# Antibody Fv variants against a Pseudomonas ABM domain protein

The target is a Pseudomonas protein containing an antibiotic biosynthesis monooxygenase (ABM) domain. The site consists of two helical stretches and their neighbouring loops.

Target sequence: MRSSDPCTPFSQFVEFVVDPLHVQDLVTALIARVERFTCLCPGFISAQVHVSEAGDRVLMQLSWPSRQYSELAIERSQTAEPDLLHLARQHHASALLFSTFNAVAQVCAVPAVEGRGQ

Starting Fv: VH: QVQLQESGPGLVKPSQTLSLTCSFSGFSLSTPGDWLGWIRQPSGKGLEWLAHILFRDKTQYNPSLKSRLTISKDTSKNQVSLKITSVTAADTAVYFCAHLDNPVFAFLYWGQGTLVTVSS VL: DIQMTQSTSSLSASVGDRVTITCRASQSVSILLNWYQQKPGKAVKLLIYYTNNLQSGVPSRFSGSGSGTDYTLTISSLQQEDFATYFCQQQYTNSPTFGQGTKLEIK

In silico complex, binder last:
């Protein structure tokens, strides 16, 4: 086991600006792509897909152990599945935005065997 | 703790179907990070991957053997089966089941293996 | 299929020796290279994943290195319990393949 920070994930955010009429189909397509391709990639931790309260943006968060794993996933996607730009076009998104973050802290209720509020 | 145990027929005649079972505990195939694979090893030879099964019953097969392989999960028993049709002496080997763990992305835990001999 | 070649099938060494086992891929495997140890009568054991990450419980005398097509496993000071067969394995594709193995024997 590595001696460095064991849970400092690298977060990749992908945001689609899209007409509310197309949001449901886009969400369905993103989940399908994660299940067919993204979750099979080395180091995949999790994916979360969010819809804005106004119903006009879809935000997908992908988590990896480091940037290197996300880059391997991008490399694999060039040969296997339609890329995210293609999905954005297919669902008439007006914007596709990428950003990346290192998680530097997490504060939550203690999720022990017997949970306690703090 | 992950545990895996193979069981098989020991002896199978040529042209028959070989059926193997892996009983497992300590993980489930309901999350994307836990895969179950089959690997075989002929006597004195190297390791050959055969198949994976993972969440939502997704399957992957060794392309050179795909036409002869079927992997499936018994959801009621925490067991996975592998069938190999039309066996020949070339299918004589020790058969292992193993847990592939993502994000490690390696065969982290292995069963002890079960010998299958294909002979008349 | 990506072919994995371990050019040495058998290697003799003495306790205390530094041993290096090599593995070559037919194409780049982008560091998705694992090492396993197999002893008779024991379960196969993962040693190294992603080229150079030591699995929990594996002694620090084991190390891995490499990139692209060329990878090595090194045992810095061989111990009695290290006499075994060692396999490399690529996980770059969804069709993993193994090297044919290198048997490490007592000299």
């Amino acid at each position: 086991m590595r001696s460095s920070d064991p849970c400092t994930p690298f977060s990749q955010f992908v945001e689609f600006v899209v007409d509310p009429l197309h949001v449901q189909d886009l969400v369905t397509a993103l989940i399908a792509r994660v299940e067919r391709f993204t979750c099979l990639c080395p180091g995949f931790i999790s994916a979360q897909v969010h819809v804005s309260e106004a119903g006009d943006r879809v935000l997908m968060q992908l988590s990896w152990p480091s940037r290197q794993y996300s880059e391997l996933a991008i490399e694999r996607s060039q040969t296997a599945e339609p890329d995210l730009l293609h999905l954005a076009r297919q669902h008439h998104a007006s914007a596709l935005l990428f950003s990346t973050f290192n998680a530097v802290a997490q504060v939550c209720a203690v999720p022990a065997v017997e949970g306690r509020g703090q | 703790q992950v545990q895996l145990q193979e069981s098989g027929p020991g002896l199978v005649k040529p042209s028959q179907t070989l059926s193997l079972t892996c009983s497992f505990s300590g993980f489930s195939l309901s999350t994307p990070g836990d895969w179950l694979g089959w690997i075989r090893q002929p006597s004195g030879k190297g390791l050959e991957w055969l198949a994976h099964i993972l969440f939502r019953d997704k399957t992957q097969y060794n392309p050179s053997l795909k036409s002869r392989l079927t992997i499936s999960k018994d959801t009621s028993k925490n067991q996975v089966s592998l069938k190999i049709t039309s066996v020949t002496a070339a299918d004589t080997a020790v058969y292992f089941c193993a847990h592939l763990d993502n994000p490690v992305f390696a065969f982290l835990y292995w069963g002890q293996g079960t010998l299958v001999t294909v002979s008349s | 299929d990506i072919q994995m070649t371990q050019s040495t099938s058998s290697l003799s060494a003495s306790v205390g020796d530094r041993v290096t086992i090599t593995c070559r891929a037919s194409q780049s495997v982008s560091i998705l290279l694992n090492w396993y140890q197999q002893k008779p009568g024991k379960a196969v054991k993962l040693l190294i994943y992603y080229t150079n990450n030591l699995q929990s419980g594996v002694p620090s005398r084991f190390s891995g290195s490499g990139s692209g097509t060329d990878y090595t496993l090194t045992i810095s000071s061989l111990q009695q319990e290290d006499f075994a067969t060692y396999f490399c394995q690529q996980q770059y594709t969804n069709s993993p393949t193994f090297g044919q193995g290198t048997k490490l024997e007592i000299k």

On the target, one helix presents E35, C39 and L40 and leads into the C41–F44 loop. The other presents Y69, L72, E75 and R76, with P65 in a loop just before it.

Binder residues are marked HC (heavy chain) or LC (light chain), numbered sequentially along each chain. Unmarked residues belong to the target. All structures, and every verdict on whether binding improves, weakens or holds, come from computation rather than measurement. Each trial is compared with the parent, the best design so far.

## 1. LC Y92W

LC Y92 in CDR-L3 hydrogen-bonds to R76 through its backbone. Tryptophan here is predicted to be strongly beneficial, and the variant becomes the parent.

The backbone bond survives, and the indole now lies against E75 and R76, probably because a broader ring covers more of those long side chains. The pose also shifts: HC P32 moves from C39 to F44, HC L54 meets L40, and contacts around E35 rearrange. Some of the gain may come from this reseating.

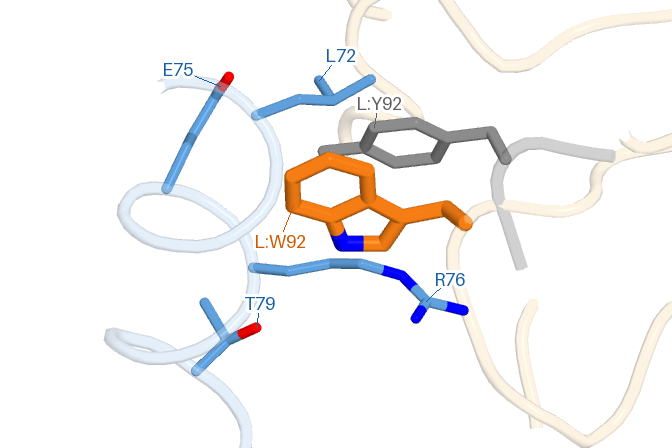
LC Y92W, with the old side chain gray, the new one orange, and target L72, E75, R76 and T79 blue. These views use one predicted model apiece and draw its polar contacts as dashes; some don't hold up in repeat predictions, and the text doesn't count them.

## 2. HC F105T

The ring of HC F105 in CDR-H3 rests on C41, P42 and R76. The edit is predicted to be strongly deleterious, so the parent stays.

No reliable pose emerges, leaving the new contacts unknown. A small polar side chain presumably cannot replace a ring that spans loop and helix.

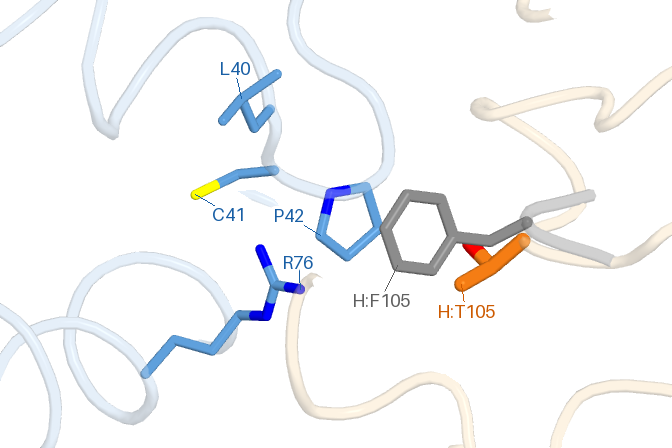
HC F105T laid onto the parent's pose, with target L40, C41, P42 and R76.

## 3. LC N94V

LC N94 in CDR-L3 touches L40 and hydrogen-bonds to R76. Valine is predicted to be neutral and is not kept.

It only grazes those residues, while HC Q60 picks up contact with L40. The asparagine's hydrogen bond appears dispensable.

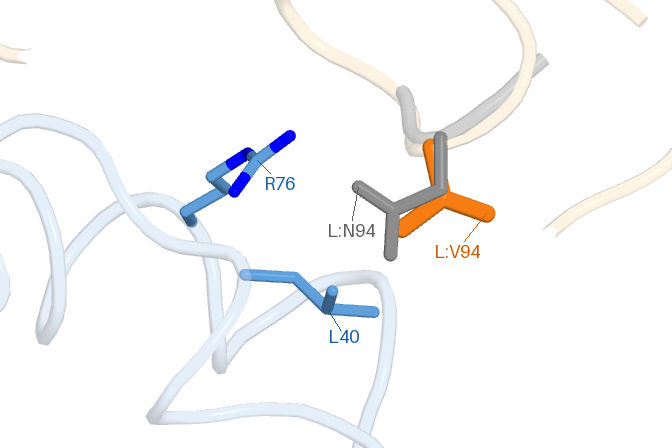
LC N94V beside target L40 and R76.

## 4. LC W92E

This edit replaces the indole lying on E75 and R76 with a carboxylate. It is predicted to be strongly deleterious, and tryptophan remains.

Only the backbone bond to R76 persists here. The pose shifts, separating HC P32 from F44 and HC L54 from L40. An acid beside R76 might look attractive, but no salt bridge forms. Lost packing is the likely cost, perhaps compounded by repulsion from E75.

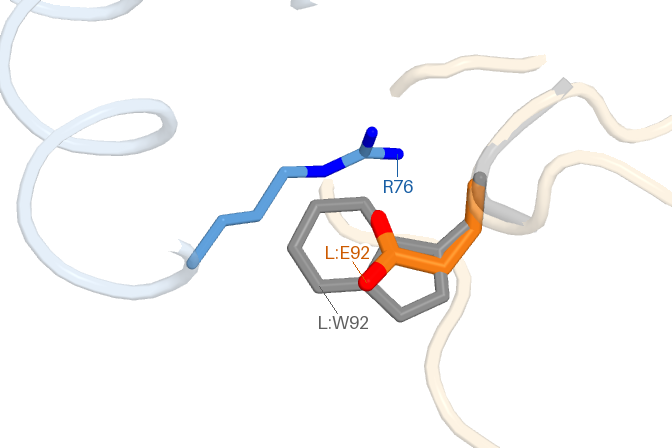
LC W92E and target R76, with the parent laid onto the new pose.

## 5. LC N94F

The asparagine contacting L40 and R76 now becomes an aromatic. The predicted effect is deleterious, and the edit is dropped.

Phenylalanine reaches F37 as well as L40 and R76, so added contact is no guarantee of improvement. Since valine gives up the hydrogen bond without penalty, the ring's bulk is the more plausible problem.

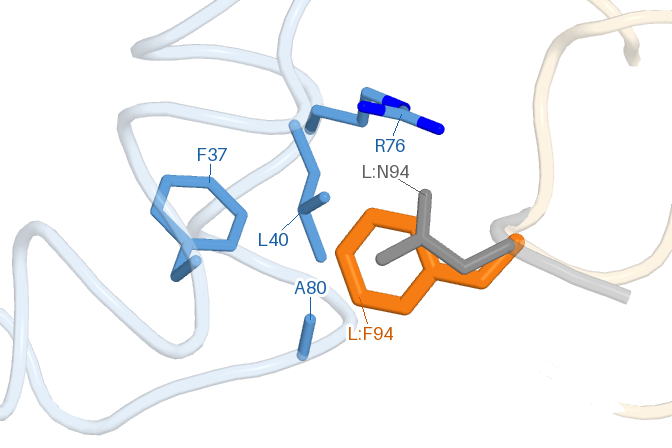
LC N94F among target F37, L40, R76 and A80.

## 6. HC G33R

HC G33 in CDR-H1 has no consistent contact with the target. Arginine is predicted to be beneficial and is carried forward.

It reaches the target's N-terminal segment, forming a salt bridge with D5 and lying against R2. Those interactions apparently outweigh the nearby positive charge of R2. Elsewhere, HC P103 trades packing on Y69 for a backbone hydrogen bond to it.

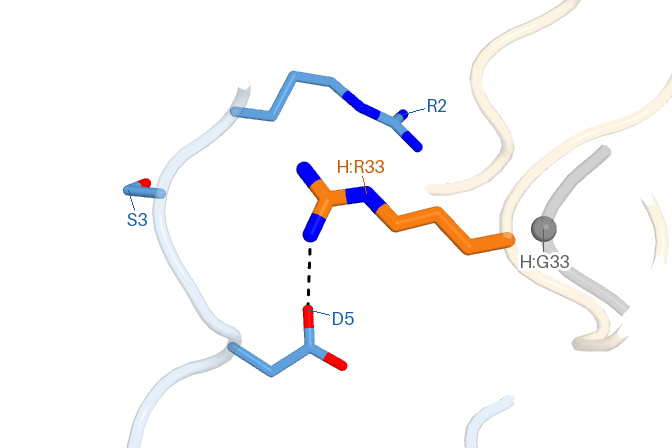
HC G33R with target R2, S3 and D5.

## 7. HC F55W

HC F55 in CDR-H2 sits against C39. Enlarging the ring is predicted to be neutral, leaving the parent unchanged.

Tryptophan touches the same cysteine and finds no other partner, which suggests its extra surface goes unused.

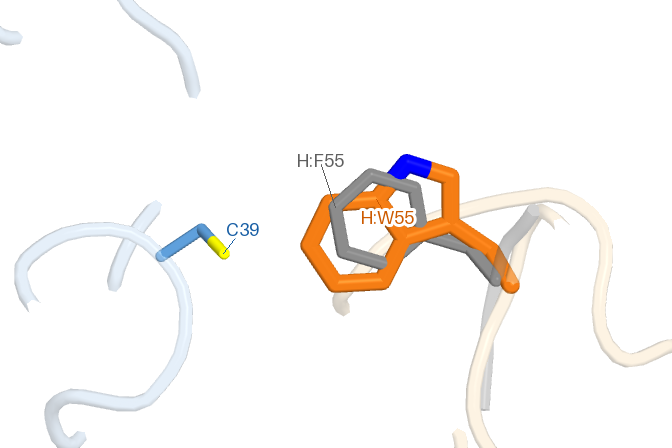
HC F55W next to target C39.

## 8. HC P103L

In CDR-H3, HC P103 makes a backbone hydrogen bond to Y69. The swap to leucine is predicted to be beneficial and gives the new parent.

Leucine keeps that bond and adds nonpolar contact with P65. Its neighbour HC N102 lets go of C41 and P42 and settles against G43, bonding backbone to backbone. Both the longer reach and release from proline's rigid geometry could contribute.

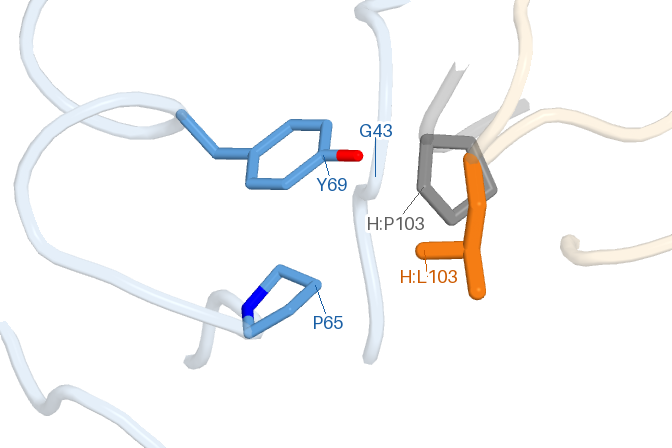
HC P103L with target G43, P65 and Y69.

## 9. HC L103R

A charged side chain replaces HC L103, which touches P65 and bonds to Y69. This is predicted to be neutral, and leucine stays.

Arginine preserves both interactions. Its methylene chain probably stands in for leucine against P65, with no evident net gain from the charge.

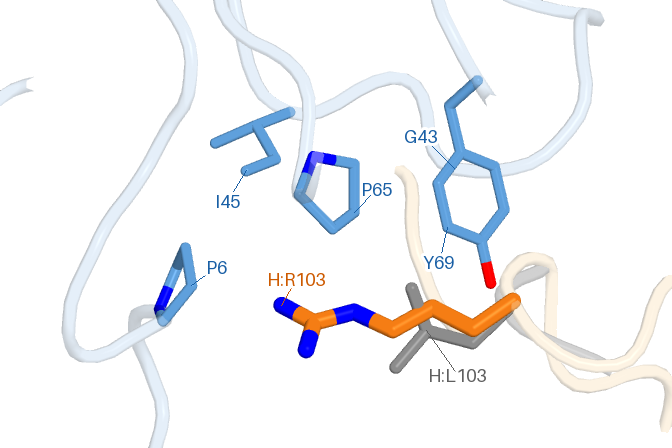
HC L103R among target P6, G43, I45, P65 and Y69.

## 10. HC F105V

Here the ring contacting C41, P42 and R76 gives way to a small hydrophobe. Valine is predicted to be deleterious and is set aside.

It reaches only P42, and HC N102 loses its contacts with G43 and F44. Together with the threonine result, this suggests the position needs size as well as nonpolar character.

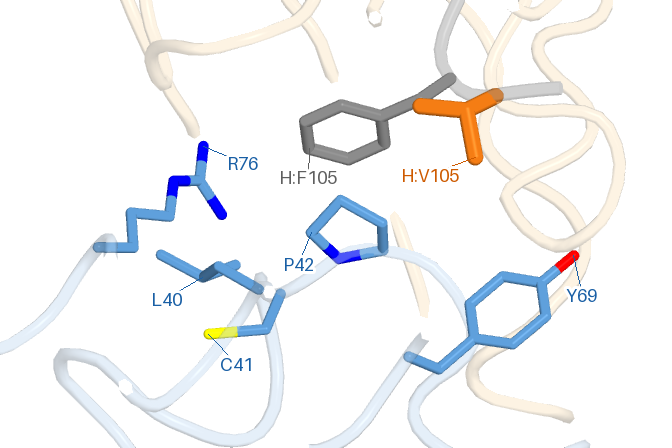
HC F105V with target L40, C41, P42, Y69 and R76.

## 11. LC T93I

LC T93 in CDR-L3 uses its backbone to hydrogen-bond to R76. The prediction for isoleucine is neutral, so threonine is retained.

The new residue merely brushes R76. Neither the hydroxyl nor this backbone bond seems essential, perhaps because neighbouring residues also hold R76.

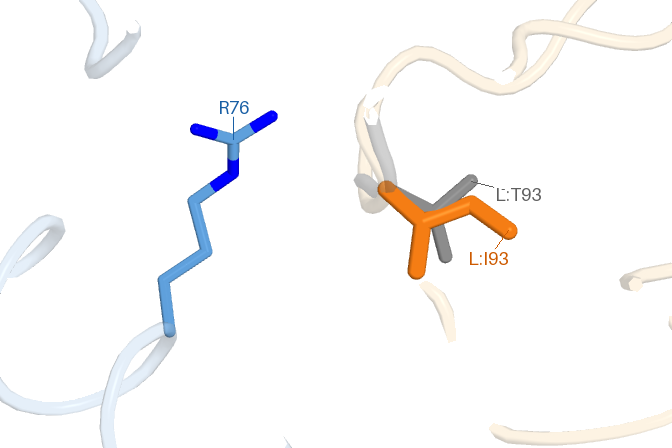
LC T93I beside target R76.

## 12. HC L103I

HC L103, in contact with P65 and Y69, is exchanged for its beta-branched isomer. The edit is predicted to be neutral and is not adopted.

Packing on P65 and the backbone bond to Y69 both remain. With leucine, arginine and isoleucine performing alike, exact shape seems to matter less than reaching P65 or avoiding proline.

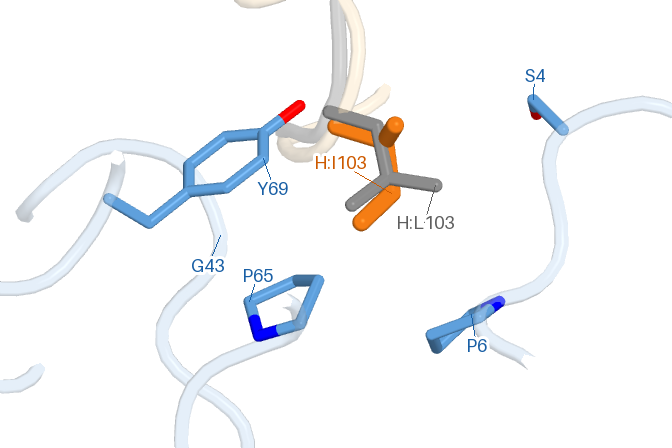
HC L103I among target S4, P6, G43, P65 and Y69.

## 13. HC W35K

HC W35 in CDR-H1 presses against L40. Lysine is predicted to be strongly deleterious, and the parent stands.

Lysine hardly reaches L40, and HC L54 loses its contact there too. A thin, charged chain is probably a poor substitute for the indole in the hydrophobic cluster around this target leucine.

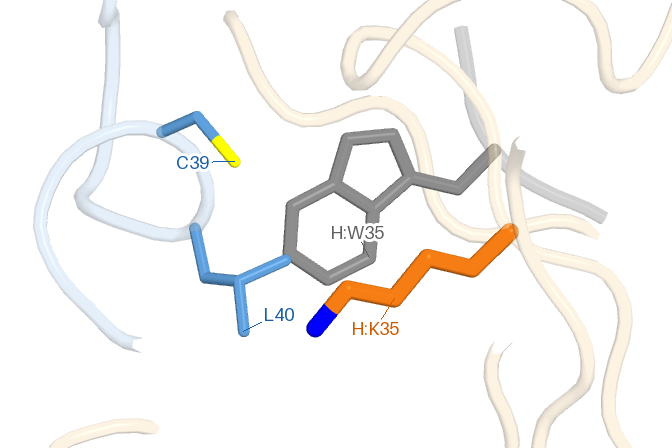
HC W35K with target C39 and L40.

## 14. HC L54V

HC L54 in CDR-H2 also leans on L40. Shortening it is predicted to be neutral, so leucine is kept.

Valine still meets L40, although LC T93 loses its bond to R76. A smaller aliphatic side chain appears sufficient.

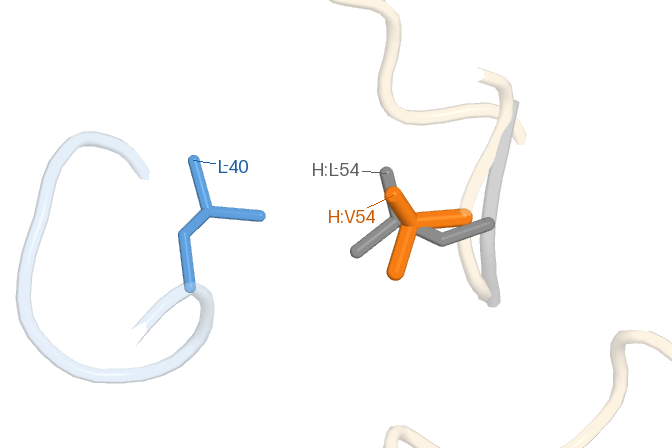
HC L54V next to target L40.

## 15. HC T31S

HC T31 in CDR-H1 has no lasting partner on the target. Removing its methyl group is predicted to be neutral, and the parent is unchanged.

Serine makes no regular contact either, consistent with a position that contributes little to the interface.

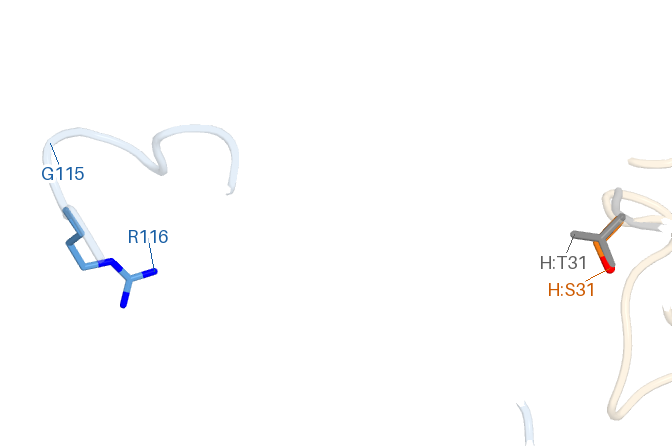
HC T31S with target G115 and R116.

## 16. HC L54D

This edit puts an acid in place of HC L54, which lies against L40. Aspartate is predicted to be strongly deleterious and is rejected.

It has no stable target contact, and nearby packing also goes: HC P32 leaves F44 and HC F55 leaves C39. Because the smaller valine is tolerated, charge beside a hydrophobic surface is a likelier cause than size.

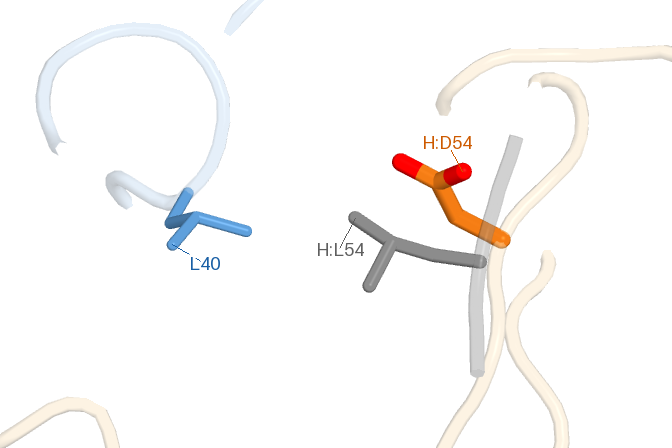
HC L54D and target L40.

## The best design and what this target wants

The best design carries LC Y92W, HC G33R and HC P103L, and its predicted binding is far better than that of the starting Fv.

Final Fv: VH: QVQLQESGPGLVKPSQTLSLTCSFSGFSLSTPRDWLGWIRQPSGKGLEWLAHILFRDKTQYNPSLKSRLTISKDTSKNQVSLKITSVTAADTAVYFCAHLDNLVFAFLYWGQGTLVTVSS VL: DIQMTQSTSSLSASVGDRVTITCRASQSVSILLNWYQQKPGKAVKLLIYYTNNLQSGVPSRFSGSGSGTDYTLTISSLQQEDFATYFCQQQWTNSPTFGQGTKLEIK

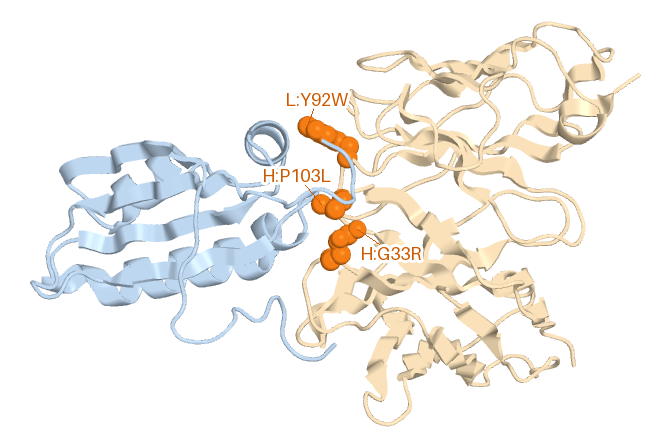
The final complex, with the target pale blue, the binder pale orange, and side chains that differ from the start as orange spheres.

The predictions favor large aromatics at three positions: tryptophan at LC 92 over E75 and R76, phenylalanine at HC 105 across C41, P42 and R76, and tryptophan at HC 35 against L40. They also favor a nonpolar partner for L40 at HC 54, where leucine and valine both serve.

At HC 103, leucine, isoleucine and arginine all reach P65 and rank similarly, with leucine preferred over proline. Arginine is favored over glycine at HC 33, although its N-terminal contacts are not a steady feature of the final model. HC R56 and HC K58 form salt bridges with E35, HC N102 bonds to the backbone of G43 and F44, and LC I31 and LC L32 cover L72, but no edit tests these positions.

The models tolerate serine at HC 31, tryptophan at HC 55, isoleucine at LC 93 and valine at LC 94. They argue against lysine at HC 35 or aspartate at HC 54 beside L40, glutamate at LC 92, small side chains at HC 105, and a bulky ring at LC 94.